Worked Problems in Binder Design Against a DUF433 Domain-Containing Protein

The target is a DUF433 domain-containing protein from Actinomycetota, and its sequence is: MVAPTNVRLAETVEVSLRTFAQRTAQTKSSVINTALAEWLAVQAHPRIHFLPVITGERRACLIDGPEVWTIADSWLAHSKAERDPAIVADAIGLTTAQVETALDYWADYRDEIDGLIERHHLAQDEALASWERRQSLTDA
The binder is a 67-residue minibinder, and its starting sequence is: MKEKLRIFGRRLEENKQISKREALKFAIRQLIVVKQSGNKERYEEVLEFLKEEFSEDEVEMIEKLIE

The two are predicted to dock like this:
């Protein structure tokens, strides 16, 4: 457990924070931690930004391209001999720089991105299994 | 078919040697990132390649899952 950090917020910021936290059913602490973590991540990785997906979850994305986890997943789908930023970029229609940006972020936020990949694979497996079961009725 | 899709095609074939299911999973994974790239030309190229490798129902399912 880390000792608290005390800050004095400008009045307009505090009002906005309180209103937002209340509206979204979050604590002020949760909102501050999320906002600061994302802001600091962008300072280290300035070609990344965070966007909400349809569930409201916020995900790291290239400012001019895909969610980082999709690029990381594509990287994992390449053999070790083909794991080269230029090769992967060409395969998925991105620039080498875009792939390198995603790899740099992933290296610093490994658990975050690995978790998204795993969650997607599980959801994909379930969706595919459901589709396969439906298709088996056609072949019955 | 094109030089740009040579690696994609080889990887798809490698997954087909494991199972149809693994090939479908690979195709879904790759199409997601291409769709999110905004590169419409590459998306259509990959999709056309998939139409040559999979049935119409399989391609329809792939596109639905990545929506």
């Amino acid at each position: 457990m880390v000792a608290p950090t005390n800050v004095r917020l400008a009045e307009t910021v505090e009002v906005s924070l309180r209103t937002f936290a209340q509206r979204t059913a979050q604590t002020k602490s949760s909102v501050i931690n999320t906002a600061l973590a994302e802001w600091l991540a962008v300072q280290a990785h300035p070609r990344i930004h965070f966007l909400p997906v349809i569930t409201g979850e916020r995900r790291a994305c290239l400012i001019d391209g895909p969610e980082v986890w999709t690029i990381a997943d594509s990287w994992l789908a390449h053999s070790k001999a083909e794991r080269d930023p230029a090769i992967v970029a060409d395969a998925i229609g991105l620039t080498t720089a875009q792939v390198e940006t995603a790899l740099d972020y992933w290296a610093d936020y490994r658990d975050e991105i690995d978790g998204l990949i795993e969650r997607h694979h599980l959801a994909q497996d379930e969706a595919l299994a459901s589709w396969e079961r439906r298709q088996s009725l056609t072949d019955a | 078919m094109k030089e740009k899709l040579r690696i994609f095609g080889r990887r798809l074939e490698e997954n087909k040697q494991i199972s149809k299911r693994e090939a479908l999973k690979f195709a879904i994974r790759q199409l997601i990132v291409v769709k999110q790239s905004g590169n419409k030309e590459r998306y259509e190229e990959v999709l056309e390649f998939l139409k040559e490798e999979f049935s119409e129902d399989e391609v329809e399912m792939i596109e639905k899952l990545i929506e």
Every structure and every binding result below is computed, not measured, so read each one as a prediction.

Step 1 combines Val33Ala and Gln36Glu, both in the binder's helix 2. Val33 rests against the target's Pro66, Thr70, Ile71 and Ile92. Gln36 lies against Pro66 and Glu67 of the target, and its side chain hydrogen-bonds to both the backbone and the side chain of Glu67. Describe how the Val33Ala, Gln36Glu variant binds the target compared with the best design so far.

Prediction: it binds about as well as the reference, so neither mutation is carried forward. Ala33 keeps only the contact with Ile92, and Glu36 sits near the like-charged Glu67 while touching Thr70. Both changes look unhelpful on paper, and the contacts do not explain why the predicted cost is so small.

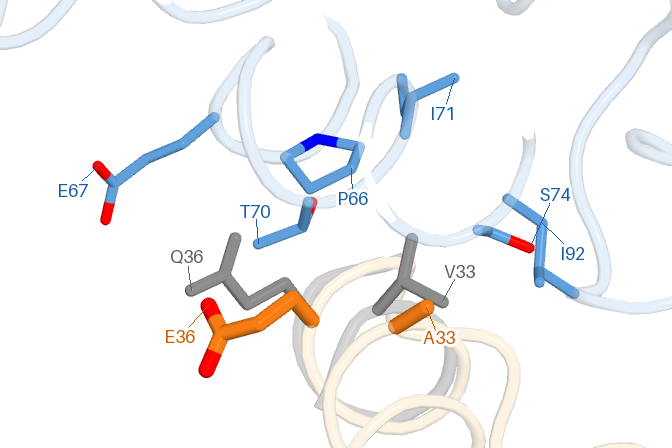
Close-up of Val33Ala and Gln36Glu beside the target's Pro66, Glu67, Thr70, Ile71, Ser74 and Ile92, with the old side chains gray, the new ones orange and the target's residues blue. In every panel, a dashed line is a polar contact in that particular model; the text follows the consensus of the predictions, so the two can differ.

Step 2 combines Arg21His and Arg29Tyr, again in helix 2. Arg21 forms salt bridges with the target's Asp125 and Glu132, hydrogen-bonds to the backbone of Asp125, and lies along Leu128. Arg29 pairs with the target's Asp73 and hydrogen-bonds to His121. What verdict would you give Arg21His with Arg29Tyr for binding the target?

Prediction: unfavourable; modelled binding goes down, and the best design so far is unchanged. His21 still reaches Leu128 and Glu132 but loses Asp125, while Tyr29 only grazes Asp73, His121 and Gln124. A likely reason is the loss of positive charge facing acidic target residues, though the two mutations cannot be separated.

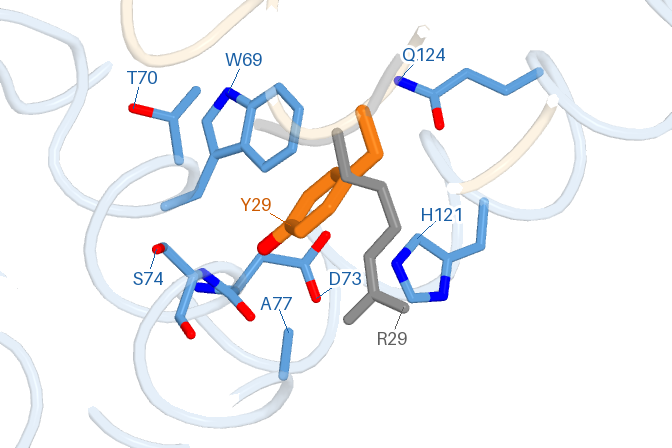
Close-up of Arg29Tyr beside the target's Trp69, Thr70, Asp73, Ser74, Ala77, His121 and Gln124.

Step 3 combines Arg11Lys in helix 1 with Ile32Leu in helix 2. The Arg11 side chain hydrogen-bonds to the backbone of the target's Ala77 and lies against Ser79. Ile32 rests on the target's Thr70. How is the predicted favourability of binding affected by this pair?

Prediction: it is essentially unaffected, and the best design so far stays as it was. Lys11 now touches His78 and forms a salt bridge with Glu82, and Leu32 covers Trp69 as well as Thr70. Both swaps are conservative, one keeping the positive charge and the other the greasy character, which probably explains the flat result.

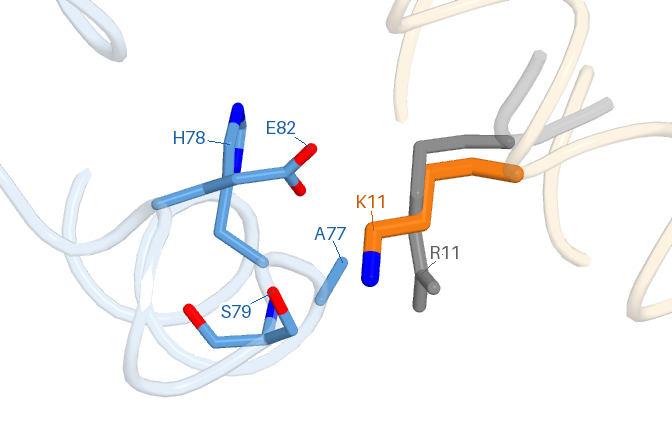
Close-up of Arg11Lys beside the target's Ala77, His78, Ser79 and Glu82.

Step 4 combines Arg21Leu and Lys25Met, one helical turn apart in helix 2. Arg21 has the contacts described in step 2. Lys25 forms a salt bridge with the target's Asp125 and lies against Leu128. Predict the consequence of this pair for target engagement.

Prediction: much weaker engagement, so both mutations are dropped. Leu21 still touches Leu128 and Glu132, and Met25 still touches Leu128, but no polar contact with Asp125 remains. The likely reason is that two positive charges disappear from an acidic patch of the target and greasy side chains cannot replace them.

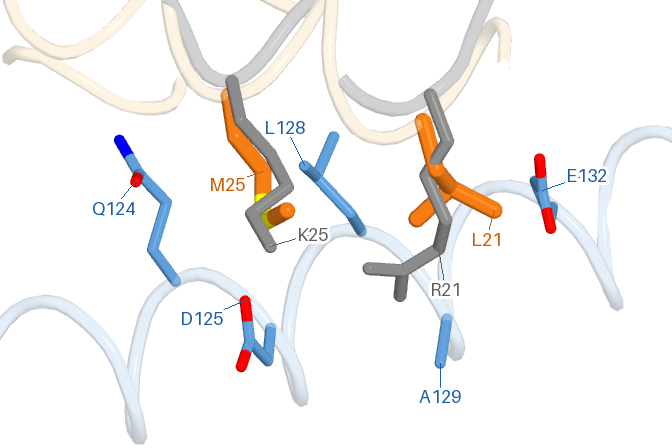
Close-up of Arg21Leu and Lys25Met beside the target's Gln124, Asp125, Leu128, Ala129 and Glu132.

Step 5 combines Lys4Ser, near the start of helix 1, with Ile32Leu in helix 2. Lys4 comes only loosely near the target's Asp90, and Ile32 rests on Thr70. Can I order this pair without worrying about losing binding?

Prediction: yes, binding should hold roughly steady, although nothing is gained and the best design so far remains in place. Ser4 hydrogen-bonds to Asp90 and also touches Ala91, while Leu32 shifts its contact to Trp69. As in step 3, trading isoleucine for leucine keeps a greasy side chain of the same size, which fits the small effect.

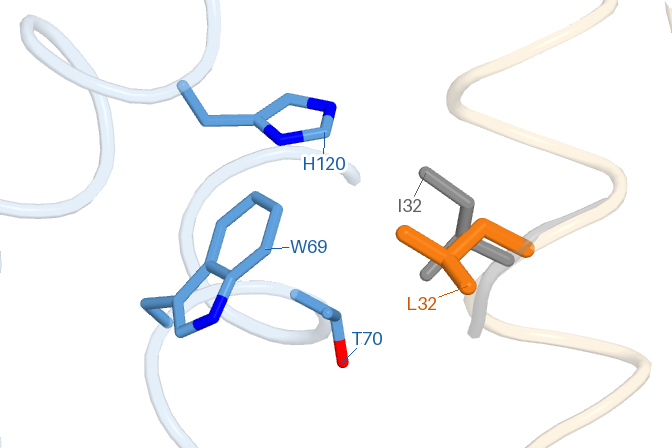
Close-up of Ile32Leu beside the target's Trp69, Thr70 and His120.

Step 6 combines Arg29His and Ser37Trp in helix 2. Arg29 pairs with the target's Asp73 and hydrogen-bonds to His121. Ser37, near the end of the helix, lies against the target's Leu94. Which is predicted to bind the target more tightly, this variant or the best design so far?

Prediction: the reference does, by a large margin, and it is kept. The model does not settle on a trustworthy placement for this variant, so no new contacts can be read for His29 or Trp37. The contacts therefore give no reason, and the loss cannot be assigned to either mutation.

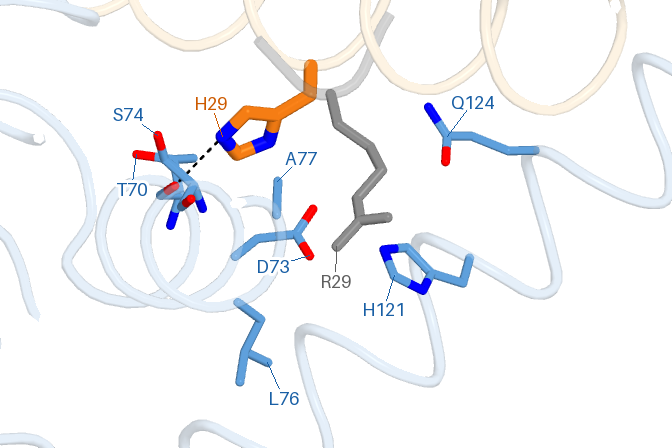
Close-up of Arg29His beside the target's Thr70, Asp73, Ser74, Leu76, Ala77, His121 and Gln124.

Step 7 combines Ser37Pro in helix 2 with Asp57Tyr in helix 4. Ser37 lies against the target's Leu94, and Asp57 only brushes Trp131 and Gln135. Describe how this variant binds the target compared with the best design so far.

Prediction: it binds far more weakly than the reference, so neither mutation is kept. Tyr57 actually gains contact with the target's Trp131 and Arg134, while Pro37 loses Leu94 and comes only loosely near Leu51. Proline tends to disrupt helices, which may be part of the reason, but the pair is not separated here.

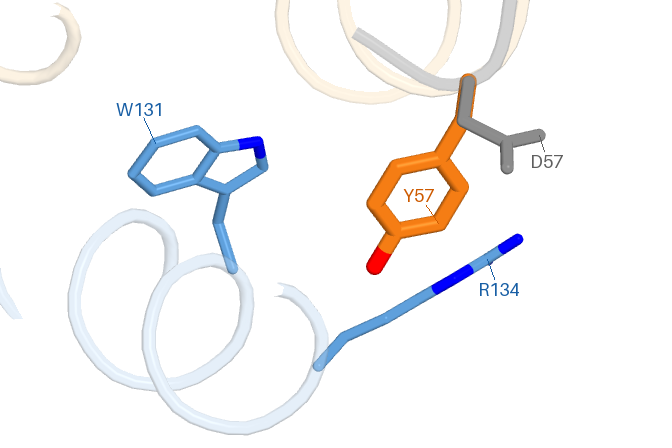
Close-up of Asp57Tyr beside the target's Trp131 and Arg134, with the old binder laid onto the new pose.

Step 8 combines Gln30Leu in helix 2 with Glu58Phe in helix 4. Gln30 hydrogen-bonds to the target's Ser74, and Glu58 lies against Trp131. What verdict would you give this pair for binding the target?

Prediction: strongly unfavourable; modelled binding drops a long way, and the best design so far stands. Phe58 still touches Trp131, but Leu30 has only slight contact with Ala91 and Ile92. Leucine's side chain cannot hydrogen-bond to Ser74, which may contribute, though the share of each mutation is unknown.

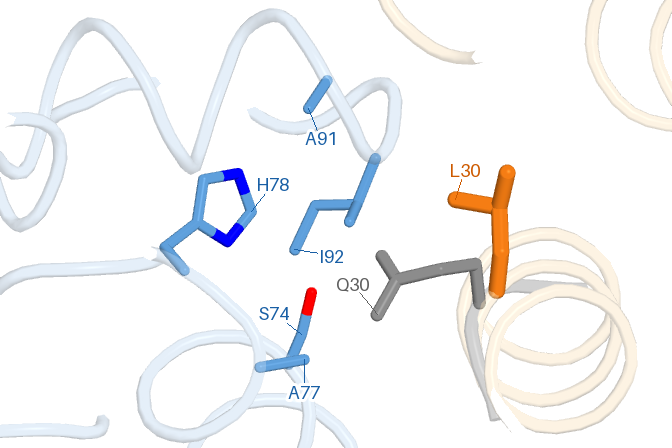
Close-up of Gln30Leu beside the target's Ser74, Ala77, His78, Ala91 and Ile92.

Step 9 combines Lys4Arg in helix 1 with Arg29Leu in helix 2. Lys4 is only loosely near the target's Asp90, while Arg29 holds Asp73 and His121. How does this pair affect the predicted favourability of binding?

Prediction: it goes down, and the best design so far is retained. Arg4 gains a salt bridge with Asp90, yet the total is still worse. Leu29 touches Asp73 but has no charge to pair with it, which is a plausible source of the loss.

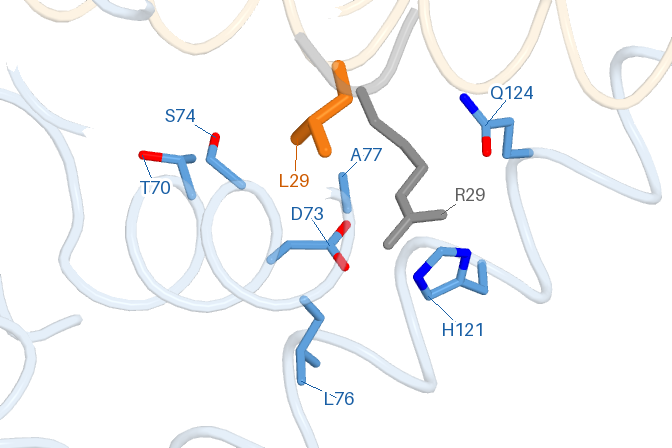
Close-up of Arg29Leu beside the target's Thr70, Asp73, Ser74, Leu76, Ala77, His121 and Gln124.

Step 10 combines Arg29Lys and Ser37Met in helix 2. Arg29 bridges to the target's Asp73 and hydrogen-bonds to His121, and Ser37 lies against Leu94. Predict the consequence for target engagement.

Prediction: much weaker engagement, so the mutations are not carried forward. Lys29 keeps the salt bridge with Asp73 but loses His121, and Met37 still touches Leu94. Nearby, the binder's Val33 loses its contacts with the target's Pro66 and Ile71. These changes look modest beside the size of the predicted drop, so the contacts explain it only in part.

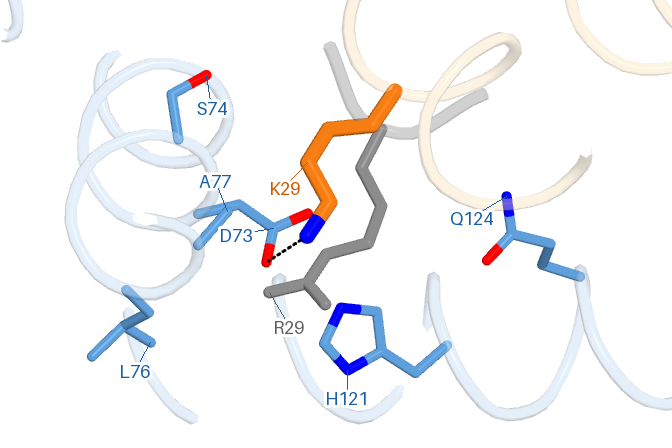
Close-up of Arg29Lys beside the target's Asp73, Ser74, Leu76, Ala77, His121 and Gln124.

Step 11 combines Arg29Lys with Ile32Glu, also in helix 2. Arg29 holds the target's Asp73 and His121, and Ile32 rests on Thr70. Can I order this pair without worrying about losing binding?

Prediction: no, binding likely drops sharply, and the best design so far is unchanged. Lys29 again keeps Asp73 without His121, while Glu32 gives up Thr70 for a hydrogen bond to His120. Placing a negative charge where a greasy side chain sat may hurt, but the lysine arrives with it, so neither can be blamed alone.

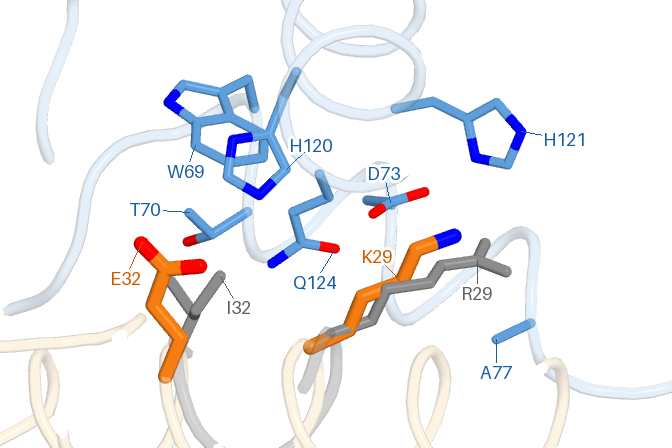
Close-up of Arg29Lys and Ile32Glu beside the target's Trp69, Thr70, Asp73, Ala77, His120, His121 and Gln124.

Step 12 combines Arg10His in helix 1 with Arg29His in helix 2. Arg10 forms a salt bridge with the target's Glu82, and Arg29 holds Asp73 and His121. Which is predicted to bind more tightly, this variant or the best design so far?

Prediction: the reference does, and the gap is large, so both arginines stay. His10 has no lasting contact with the target, and His29 keeps a hydrogen bond to Asp73 but not the salt bridge. Histidine is shorter than arginine and often uncharged, which probably weakens its pairing with acidic residues.

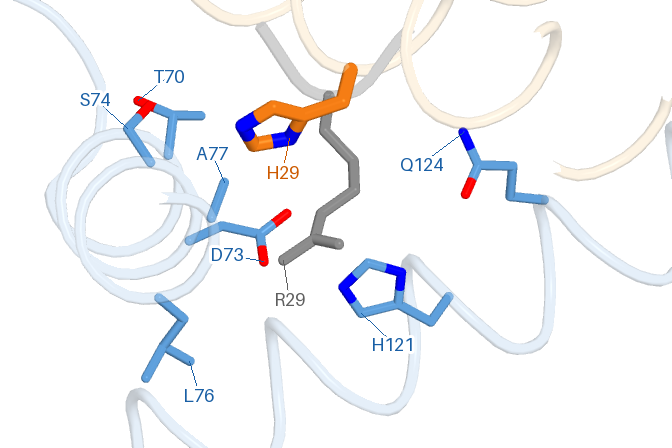
Close-up of Arg29His beside the target's Thr70, Asp73, Ser74, Leu76, Ala77, His121 and Gln124.

Step 13 combines Lys4Gly in helix 1 with Glu22Lys in helix 2. Lys4 is only loosely near the target's Asp90, and Glu22 has no lasting contact with the target. Describe how this variant binds the target compared with the best design so far.

Prediction: it binds more tightly than the reference. Both mutations are carried forward, and this becomes the best design so far. The backbones of Gly4 and the neighbouring Glu3 now hydrogen-bond to Asp90, while Lys22 still touches nothing. Glycine's lack of a side chain may let the backbone come close, though any share owed to Lys22 is not isolated.

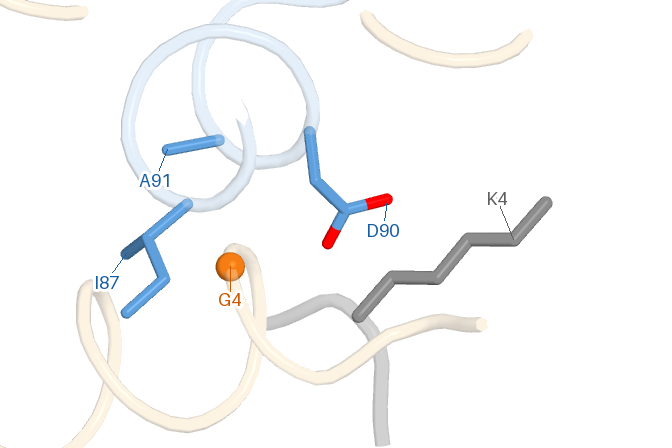
Close-up of Lys4Gly beside the target's Ile87, Asp90 and Ala91, with the old binder laid onto the new pose.

Step 14 combines Gln17Lys in helix 1 with Lys25Gln in helix 2. Gln17 has no lasting contact with the target. Lys25 forms a salt bridge with the target's Asp125, lies against Gln124 and Leu128, and hydrogen-bonds to Gln124 through its backbone. What verdict would you give this pair?

Prediction: neutral; modelled binding is about flat, and the design from step 13 is kept. Lys17 still touches nothing, and Gln25 keeps a hydrogen bond to Asp125. A polar side chain that still reaches Asp125 may make up for much of the lost charge.

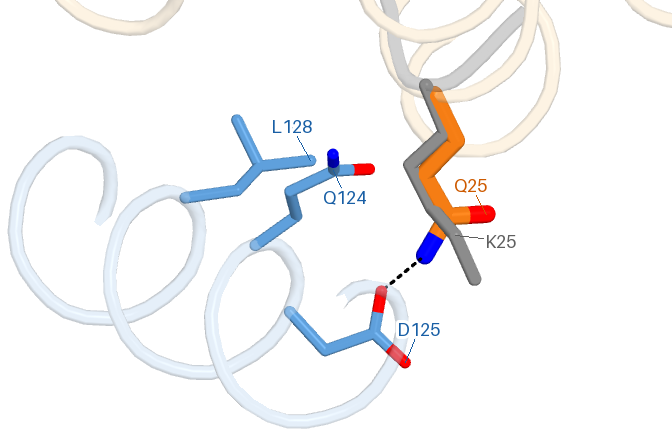
Close-up of Lys25Gln beside the target's Gln124, Asp125 and Leu128.

Step 15 combines Phe26Ala and Gln36His in helix 2. Phe26 rests on the target's Ala77. Gln36 lies against Pro66 and Glu67 and hydrogen-bonds to Glu67. How is the predicted favourability of binding affected?

Prediction: it is roughly unaffected, and the best design so far does not change. Ala26 has no lasting contact with the target, and His36 keeps only Pro66. The binder's Arg11 gains Ala77, which may offset part of the loss, but the contacts do not fully explain the flat result.

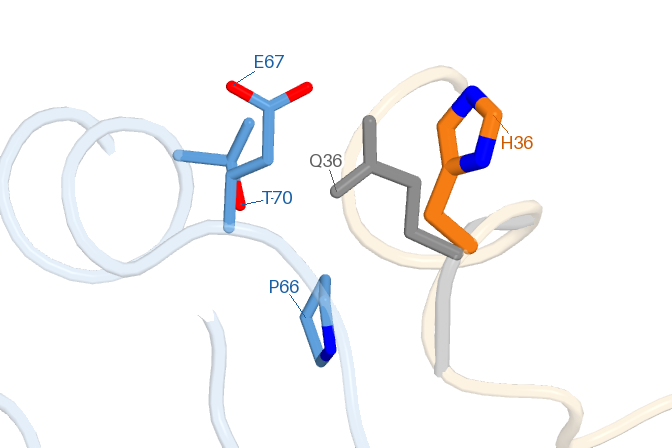
Close-up of Gln36His beside the target's Pro66, Glu67 and Thr70.

Step 16 combines Lys2Ser, in the loop before helix 1, with Phe26Tyr in helix 2. Lys2 comes only loosely near the target's Asp90, and Phe26 rests on Ala77. Predict the consequence for target engagement.

Prediction: probably stronger engagement. Both mutations are carried forward, giving a new best design so far. Ser2 hydrogen-bonds to Asp90, and Tyr26 stays against Ala77 as the phenylalanine did. The new polar contact at Asp90 is a plausible reason, but the gain belongs to the pair.

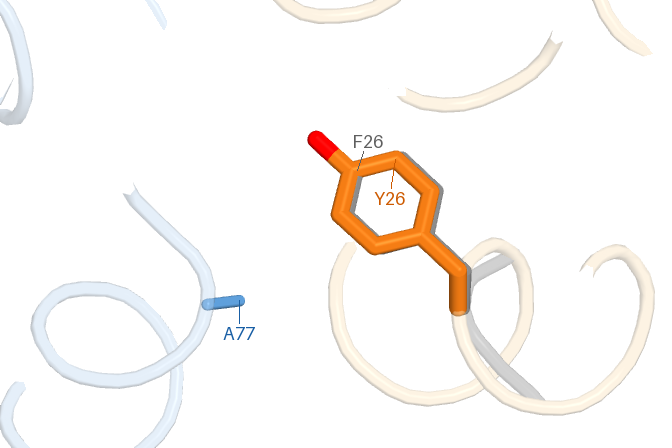
Close-up of Phe26Tyr beside the target's Ala77.

Step 17 combines Arg29Phe and Val33Gln in helix 2. In the current design, Arg29 forms a salt bridge with the target's Asp73, hydrogen-bonds to its backbone and touches Ala77. Val33 rests against Pro66, Thr70, Ile71 and Ile92. Can I order this pair without worrying about losing binding?

Prediction: no, binding likely falls a long way, and the design from step 16 remains the reference. Phe29 touches Asp73, Ser74 and Ala77 but cannot pair with the acid. Gln33 gains hydrogen bonds to Ser74 and the backbone of Thr70, yet loses Pro66 and Ile71. Losing a charge and a greasy contact together is a reasonable explanation.

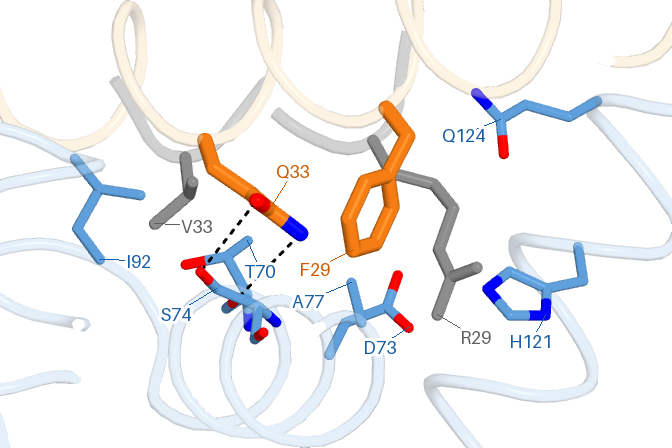
Close-up of Val33Gln and Arg29Phe beside the target's Thr70, Asp73, Ser74, Ala77, Ile92, His121 and Gln124.

Step 18 combines Arg21Tyr and Val34Ile in helix 2. Arg21 forms a salt bridge with the target's Glu132, hydrogen-bonds to the backbone of Asp125 and lies along Leu128. Val34 rests on Ile92. Which is predicted to bind more tightly, this variant or the best design so far?

Prediction: neither; they look about equivalent, so the reference is kept. Tyr21 hydrogen-bonds to Asp125 and still covers Leu128, and Ile34 stays on Ile92. Tyrosine is both polar and greasy, which may let it stand in for arginine here.

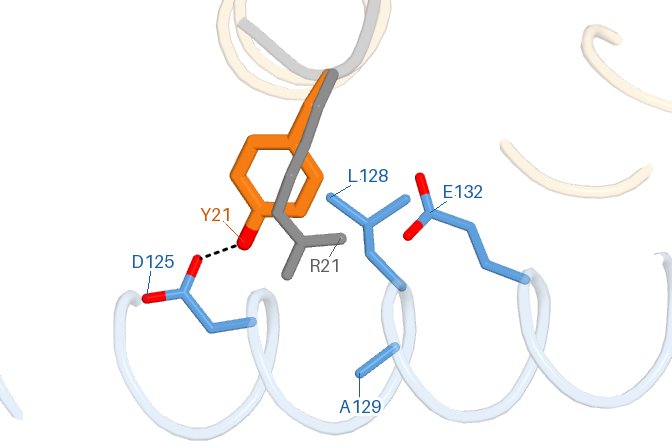
Close-up of Arg21Tyr beside the target's Asp125, Leu128, Ala129 and Glu132.

Step 19 combines Leu24Met and Lys25Asn in helix 2. Leu24 rests on the target's Leu128, and Lys25 forms a salt bridge with Asp125 while also touching Leu128. Describe how this variant binds the target compared with the best design so far.

Prediction: it binds about as well as the reference, so neither mutation is carried forward. Met24 touches Leu128 and Trp131, and Asn25 hydrogen-bonds to Gln124 and Asp125. Greasy replaces greasy and polar replaces charged, which probably keeps the balance.

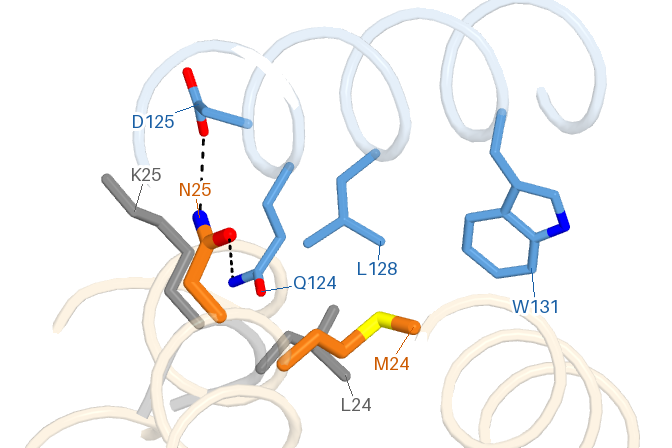
Close-up of Lys25Asn and Leu24Met beside the target's Gln124, Asp125, Leu128 and Trp131.

The best design overall is therefore the one from step 16, carrying Lys2Ser, Lys4Gly, Glu22Lys and Phe26Tyr. It is predicted to bind far better than the starting design, and its sequence is: MSEGLRIFGRRLEENKQISKRKALKYAIRQLIVVKQSGNKERYEEVLEFLKEEFSEDEVEMIEKLIE

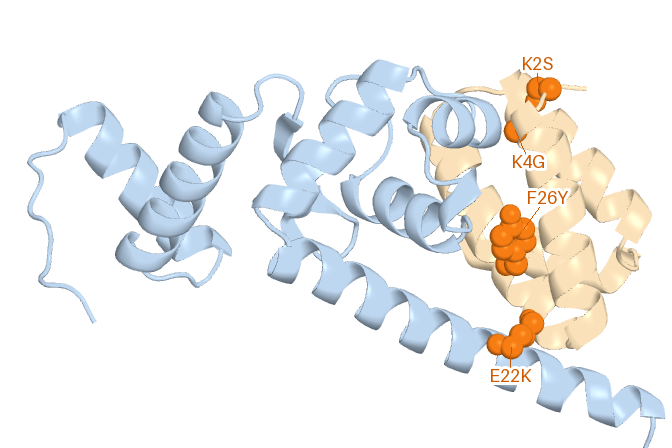
The whole final complex, with the target pale blue, the binder pale orange and the side chains that differ from the start shown as orange spheres.

What does this target want from a binder? The predictions favor a helix 2 that carries most of the interface, with positive and polar side chains facing the target's acids and greasy ones between them. Arg29, opposite Asp73, is the position to protect: tyrosine, histidine, leucine, lysine and phenylalanine all come with predicted losses, though always beside a second mutation. Even lysine, which keeps the charge, does not rescue its pairs.

Near Asp125, positions 21 and 25 tolerate change as long as one can still make polar contact. Tyrosine at 21, or glutamine or asparagine at 25, looks neutral, whereas making both greasy at once is costly. Positions 24, 32, 33 and 34 sit on greasy or mixed surface and suit greasy side chains; glutamate at 32 and glutamine at 33 appear only in losing pairs. Position 36 looks forgiving.

Around Asp90, small residues at the start of the binder are favored. Serine at 2 and glycine at 4 appear in the two improving pairs, and serine at 4 is neutral. In helix 1, a positive charge at 11 suits Glu82, and Arg10 pairs with the same acid.

The predictions advise against replacing Ser37 with tryptophan, proline or methionine, and against losing the polar side chain of Gln30, although partner mutations leave both lessons uncertain.